The binder covers a largely helical face of its target, a VapC family toxin from a type II toxin-antitoxin system in an unclassified Cyanobium. Leucine and phenylalanine side chains lie there among charged and polar ones, and the 63-residue minibinder lays two helices across them.

Target sequence: MALAYIDSCVVIYALEDDPRFGKAARAALAELRQQGLQPVISALVRLECLVQPLALGHSERLHRYHGFLQLFESVRIQDSTFELATELRAQHRLRTPDALHLATALGHNCQALVTNDGRLKKASGSLEIRALAPSD

Starting binder: QKLSKEERAKIFNEAFDKALDELVEKAAKASGNPEELKKLREEMFELFDDFSPEFYEAYNMPQ

All structures here are predictions, and every binding outcome is computed from them rather than measured. Mutations are always in the binder, and each design is built from and compared with the current lead, initially the starting binder.

Q: Arg41 forms a salt bridge with the target's Glu73, hydrogen-bonds to its Gln70 backbone and packs against Leu71, Phe72 and Glu73. What does R41M do?

A: The design ranks worse, and its placement on the target becomes uncertain. Methionine can mimic arginine's greasy stem, but the charged, hydrogen-bonding tip probably matters too.

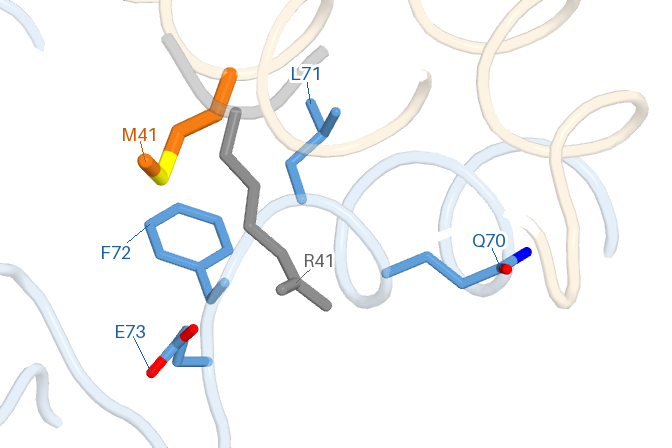
R41M beside target Gln70, Leu71, Phe72 and Glu73, with the old side chain gray, the new orange and the target blue. Only one of the repeated predictions is pictured each time, with dashes for its possible hydrogen bonds; only those that persist from model to model count as bonds in the text.

Q: Leu37 rests against the target's Gln70. How does L37I fare?

A: Predicted affinity decreases, and no reliable binding mode emerges. Isoleucine branches closer to the backbone, which may suit this helical position less well.

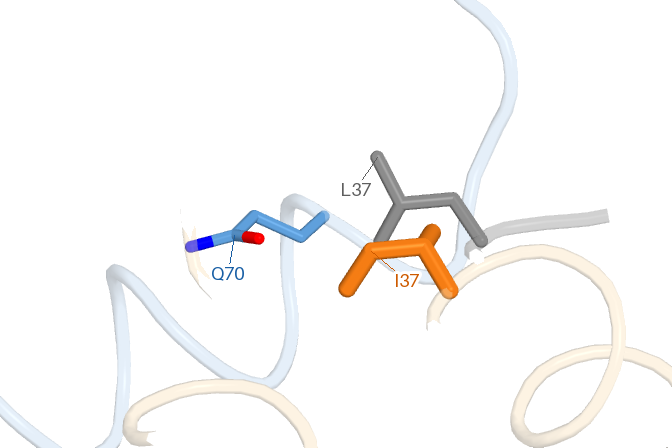
L37I beside target Gln70.

Q: Leu40 only grazes the target's Leu71. What follows from L40W?

A: The mutation is predicted to be damaging, and the complex cannot be modelled with confidence. The bulky indole may crowd the binder's own helices.

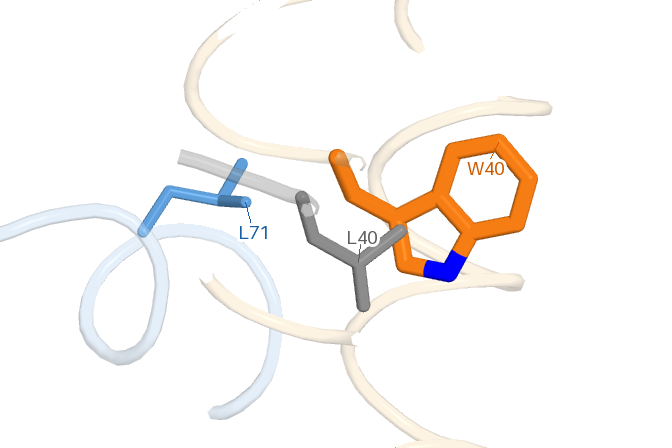
L40W beside target Leu71.

Q: Glu42 makes a salt bridge with the target's Arg33. What is the effect of E42W?

A: It ranks worse, with no dependable pose. Tryptophan can stack on arginine but cannot balance its charge, a likely cost here.

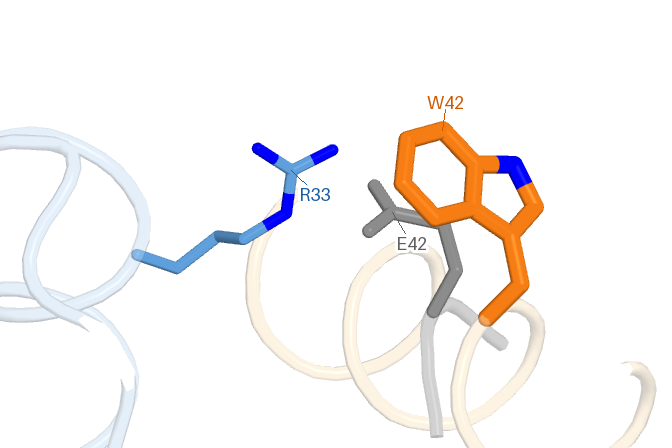
E42W beside target Arg33.

Q: Met44 packs on the target's Leu71 and Phe72, and Phe51 on its Arg26. How do M44H and F51K fare together?

A: Predicted affinity decreases sharply, leaving the pose unresolved. Histidine brings polarity to a hydrophobic patch, and lysine puts positive charge near an arginine. Either could be responsible.

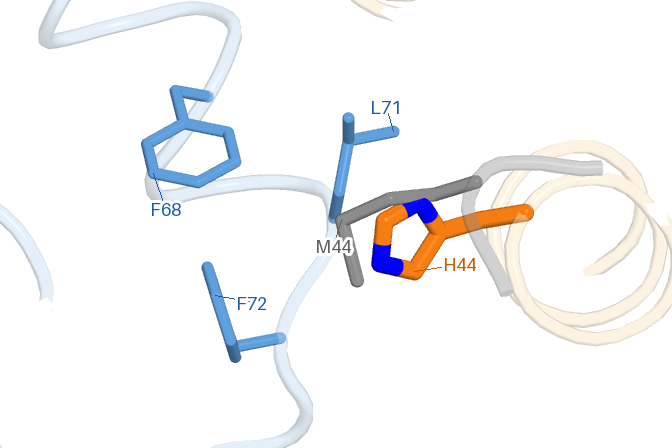
M44H beside target Phe68, Leu71 and Phe72.

Q: Tyr56 leans on the target's Lys23. What happens with Y56I?

A: This design ranks better and becomes the current lead. Ile56 has no consistent target contact, while binder Ser52 gains a hydrogen bond to target Gln34. Removing the ring may let this end of the helix settle differently.

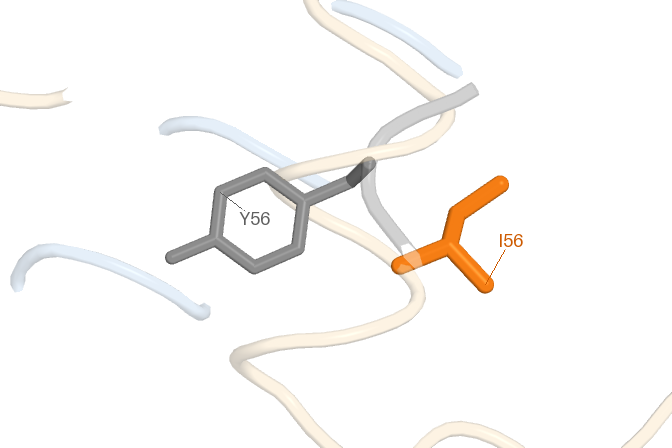
Y56I, with the old binder overlaid on the new pose and no target residue near enough to draw.

Q: Binder Asp17 pairs with the target's Arg26 but also lies near the target's own, like-charged Asp17. What does D17V do?

A: Predicted affinity decreases. Val17 just brushes the target's Asp17, and binder Arg41 shifts its backbone hydrogen bond from target Gln70 to Leu71. The lost salt bridge apparently outweighs any relief from repulsion.

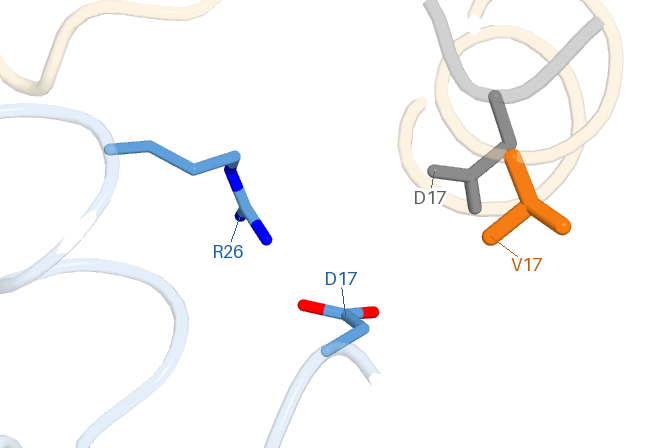
D17V beside target Asp17 and Arg26.

Q: Leu20 packs against the target's Phe68. How does L20I compare?

A: It ranks worse, although Ile20 still meets Phe68. Binder Ile56 and Tyr59 gain contacts with target Glu31 and Ala27 respectively, while binder Phe48 leaves target Arg26. The altered branching may shift the fit, but these contacts offer no clear explanation.

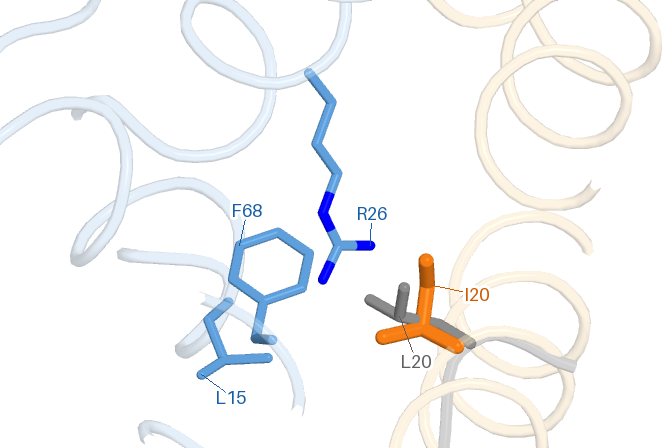
L20I beside target Leu15, Arg26 and Phe68.

Q: Leu40 skims the target's Leu71, Arg41 bonds to its Gln70 and Glu73, and Phe45 packs on its Arg33 and Pro39. What comes of combining L40I, R41M and F45V?

A: The combination is predicted to be severely damaging and yields no trustworthy pose. R41M already ranked worse alone, and valine may be too short at 45, but the contributions cannot be separated.

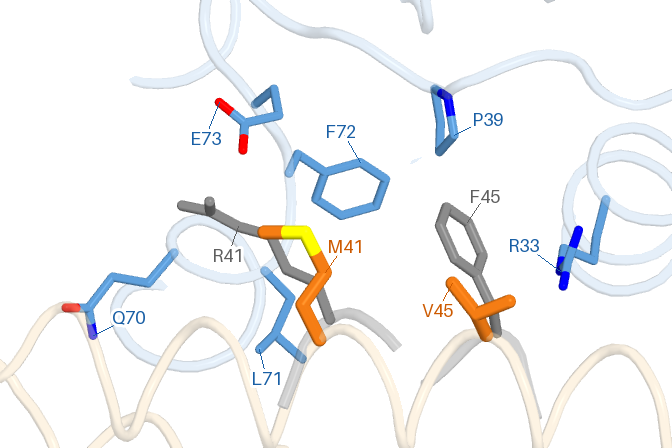
R41M and F45V beside target Arg33, Pro39, Gln70, Leu71, Phe72 and Glu73.

Q: Asp21 forms a salt bridge with the target's Arg64, and Leu40 lightly touches its Leu71. What about D21E with L40I?

A: The pair ranks far worse, with the binder's position uncertain. Glutamate's extra length might misalign the salt bridge, or isoleucine might disturb helix packing. Neither is tested alone.

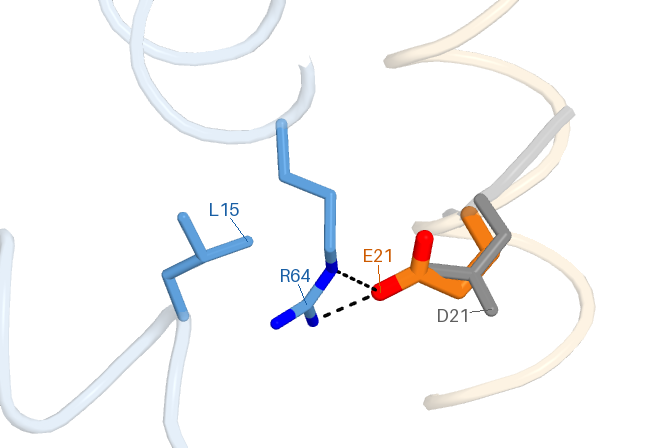
D21E beside target Leu15 and Arg64.

Q: Phe45 lies against the target's Arg33 and Pro39. How does F45M turn out?

A: Predicted affinity increases, and F45M joins the current lead. Met45 keeps both partners, so the contacts alone do not explain the gain. A long, flexible side chain may fit them more closely than a rigid ring.

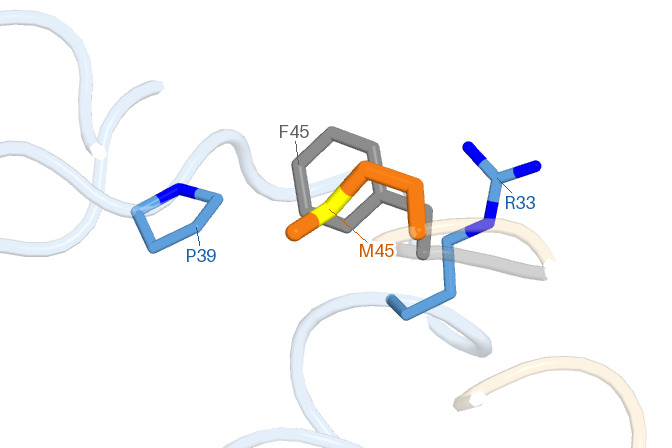
F45M beside target Arg33 and Pro39.

Q: In the current lead, Ser52 has no lasting contact with the target. What does S52G change?

A: It is predicted to be tolerated, ranking about the same, and is not carried forward. Gly52 only brushes target Ala30, suggesting that the serine side chain contributes little.

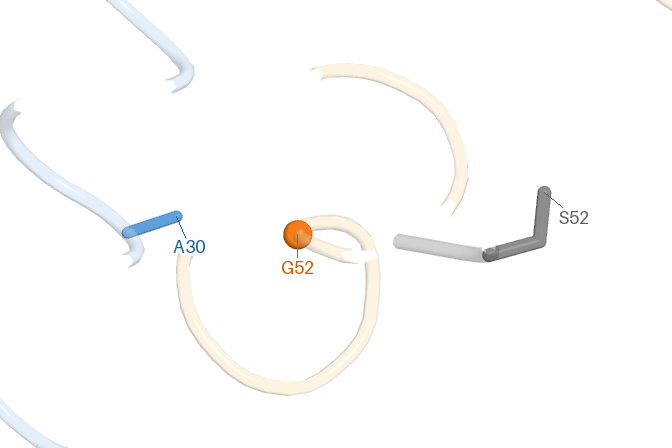
S52G beside target Ala30, with the old binder overlaid on the new pose.

Q: Val24 packs on the target's Arg64, Gly67 and Phe68, while Met61, in a loop, has no regular partner. How do V24I and M61S fare?

A: Together they rank better, and both enter the current lead. Ile24 keeps the same partners, Ser61 makes no stable contact, and the two Asp17 residues are no longer close. Isoleucine's extra carbon plausibly fills the site better, though neither mutation is isolated.

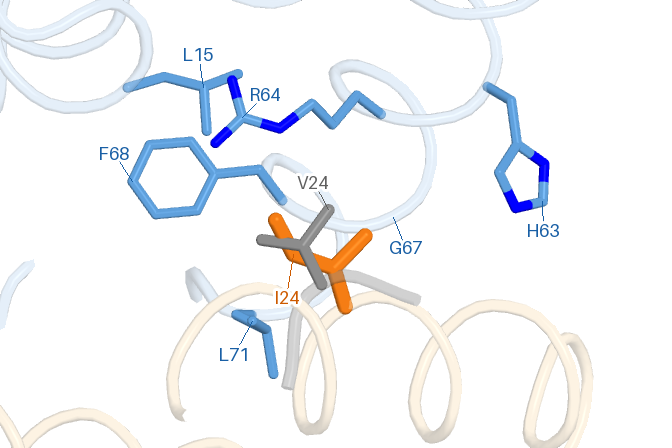
V24I beside target Leu15, His63, Arg64, Gly67, Phe68 and Leu71.

Q: Glu25 hydrogen-bonds to the target's His63, while Leu37 and Leu40 graze its Gln70 and Leu71 respectively. What results from E25Y, L37P and L40A?

A: Predicted affinity decreases steeply, and no convincing complex forms in the model. Proline may disrupt the second helix, though replacing the hydrogen-bonding glutamate or shrinking Leu40 could also contribute.

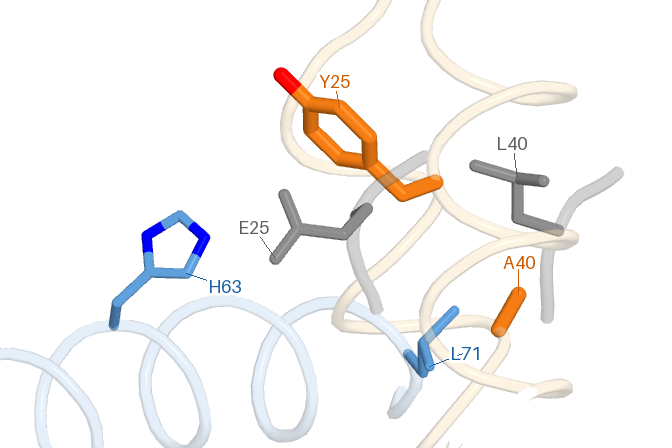
E25Y and L40A beside target His63 and Leu71, with the variant overlaid on the earlier pose.

Q: Ala27 packs on the target's Leu71 and makes a backbone hydrogen bond with its Gln70. Leu23 and Ile56 lightly touch target Leu71 and Glu31 respectively. What do L23V, A27M and I56M do?

A: This design ranks much worse and cannot be placed reliably. Methionine may not fit where Ala27 approaches the target so closely, but the other mutations remain suspects.

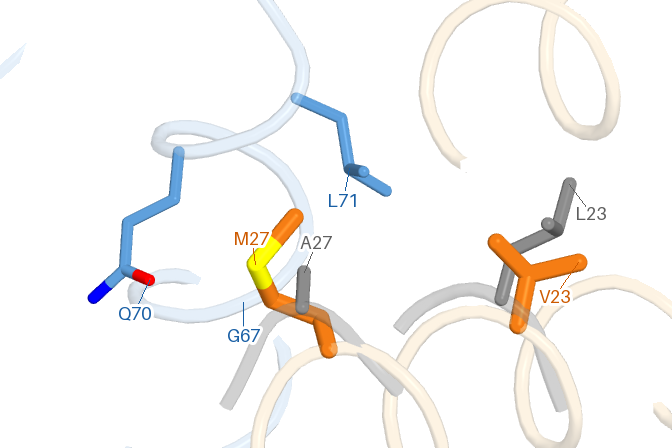
A27M and L23V beside target Gly67, Gln70 and Leu71.

Q: Met44 contacts the target's Phe68, Leu71 and Phe72, Ser52 grazes its Ala30 and Gln34, and Glu6 has no steady partner. What is the effect of E6K, M44F and S52G?

A: The set is predicted to be advantageous, and all three pass into the current lead. Phe44 keeps the same partners, Gly52 skims Ala30, and Lys6 stays unpaired. Binder Leu23 and Leu37 now pack on target Leu71 and Gln70 respectively. However, the Asp17 residues approach again, and binder Ser31, Glu46 and Phe48 lose their respective contacts with target Gln70, Arg33 and Arg26. Aromatic packing at 44 is a plausible cause, since S52G alone was neutral earlier, but no design isolates it.

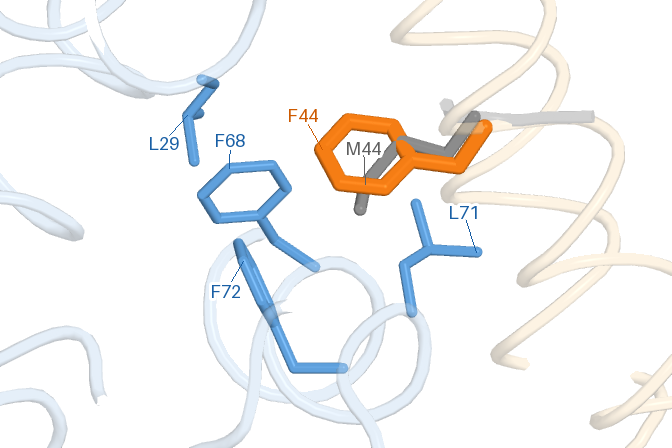
M44F beside target Leu29, Phe68, Leu71 and Phe72.

Q: Phe55 packs against the target's Arg26. How does F55R perform?

A: Predicted affinity decreases. Arg55 finds no steady partner, binder Ile56 loses target Gln34, and binder Tyr59 loses target Ala24 and Ala27. Repulsion from Arg26, along with the missing ring, probably loosens this end of the binder.

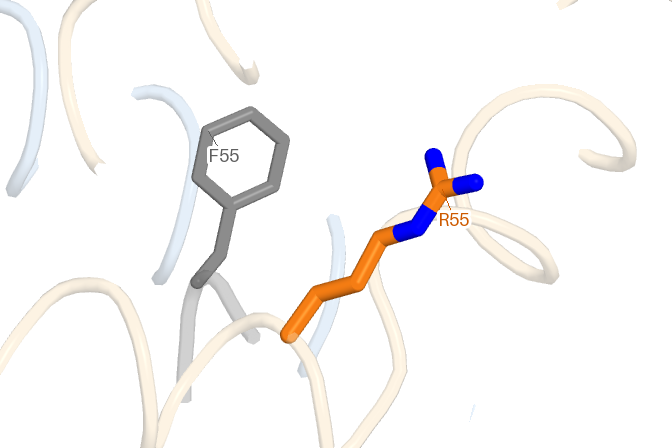
F55R, with the old binder overlaid on the new pose and no target residue near enough to draw.

Q: Phe48 sits against the target's Leu29, Ala30 and Arg33. What happens with F48L?

A: The design ranks about level, so the current lead stands. Leu48 keeps Leu29 and Arg33 but not Ala30. Binder Asp49 and Tyr59 gain packing on target Arg33 and Ser135 respectively, while binder Arg41 leaves target Phe72. A smaller hydrophobic side chain seems sufficient.

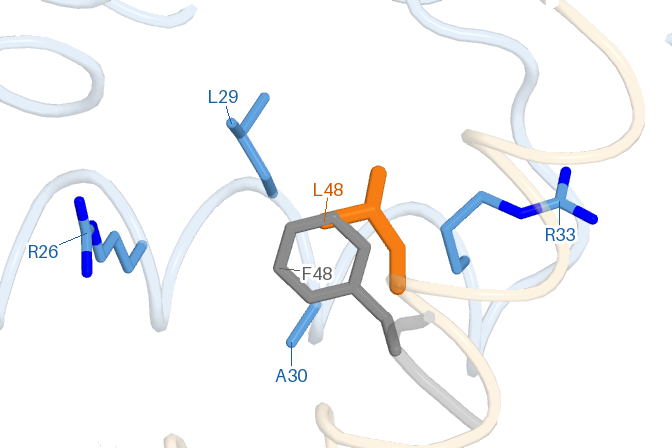
F48L beside target Arg26, Leu29, Ala30 and Arg33.

The best design overall carries E6K, V24I, M44F, F45M, S52G, Y56I and M61S. It ranks far better than the start, with a confidently predicted interface.

Final binder: QKLSKKERAKIFNEAFDKALDELIEKAAKASGNPEELKKLREEFMELFDDFGPEFIEAYNSPQ

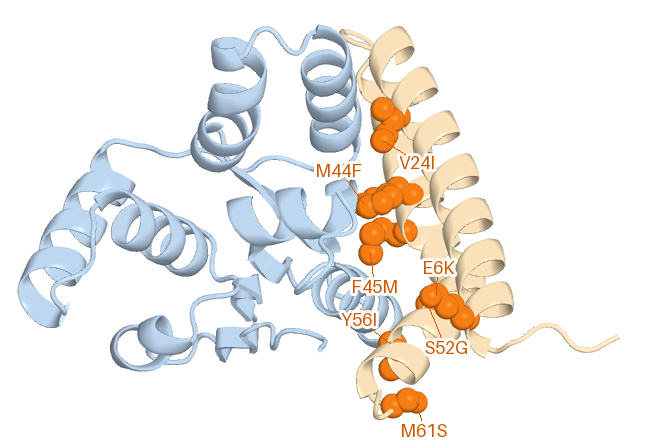
The final complex, with the target pale blue, the binder pale orange and the side chains that differ from the start as orange spheres.

Against this target, the predictions favor a hydrophobic center over its Phe68, Leu71 and Phe72, supplied by binder Leu20, Leu23, Ile24, a small Ala27 and Phe44, although several of these are never tested singly. Beside it, they favor methionine at 45 against target Arg33 and Pro39, and accept phenylalanine or leucine at 48. Further along, binder Phe55 covers target Arg26, and isoleucine ranks above tyrosine at 56.

Around the edge, the predictions favor complementary charge: binder Asp17 for target Arg26, Asp21 for Arg64, and Glu42 and Asp49 for Arg33. Binder Arg41 holds the target's Gln70 backbone and lies against its Glu73. The predictions argue against replacing Asp17, Arg41 or Glu42 with hydrophobic residues, placing positive charge near target Arg26, swapping Leu20 or Leu37 for isoleucine, and putting tryptophan at 40.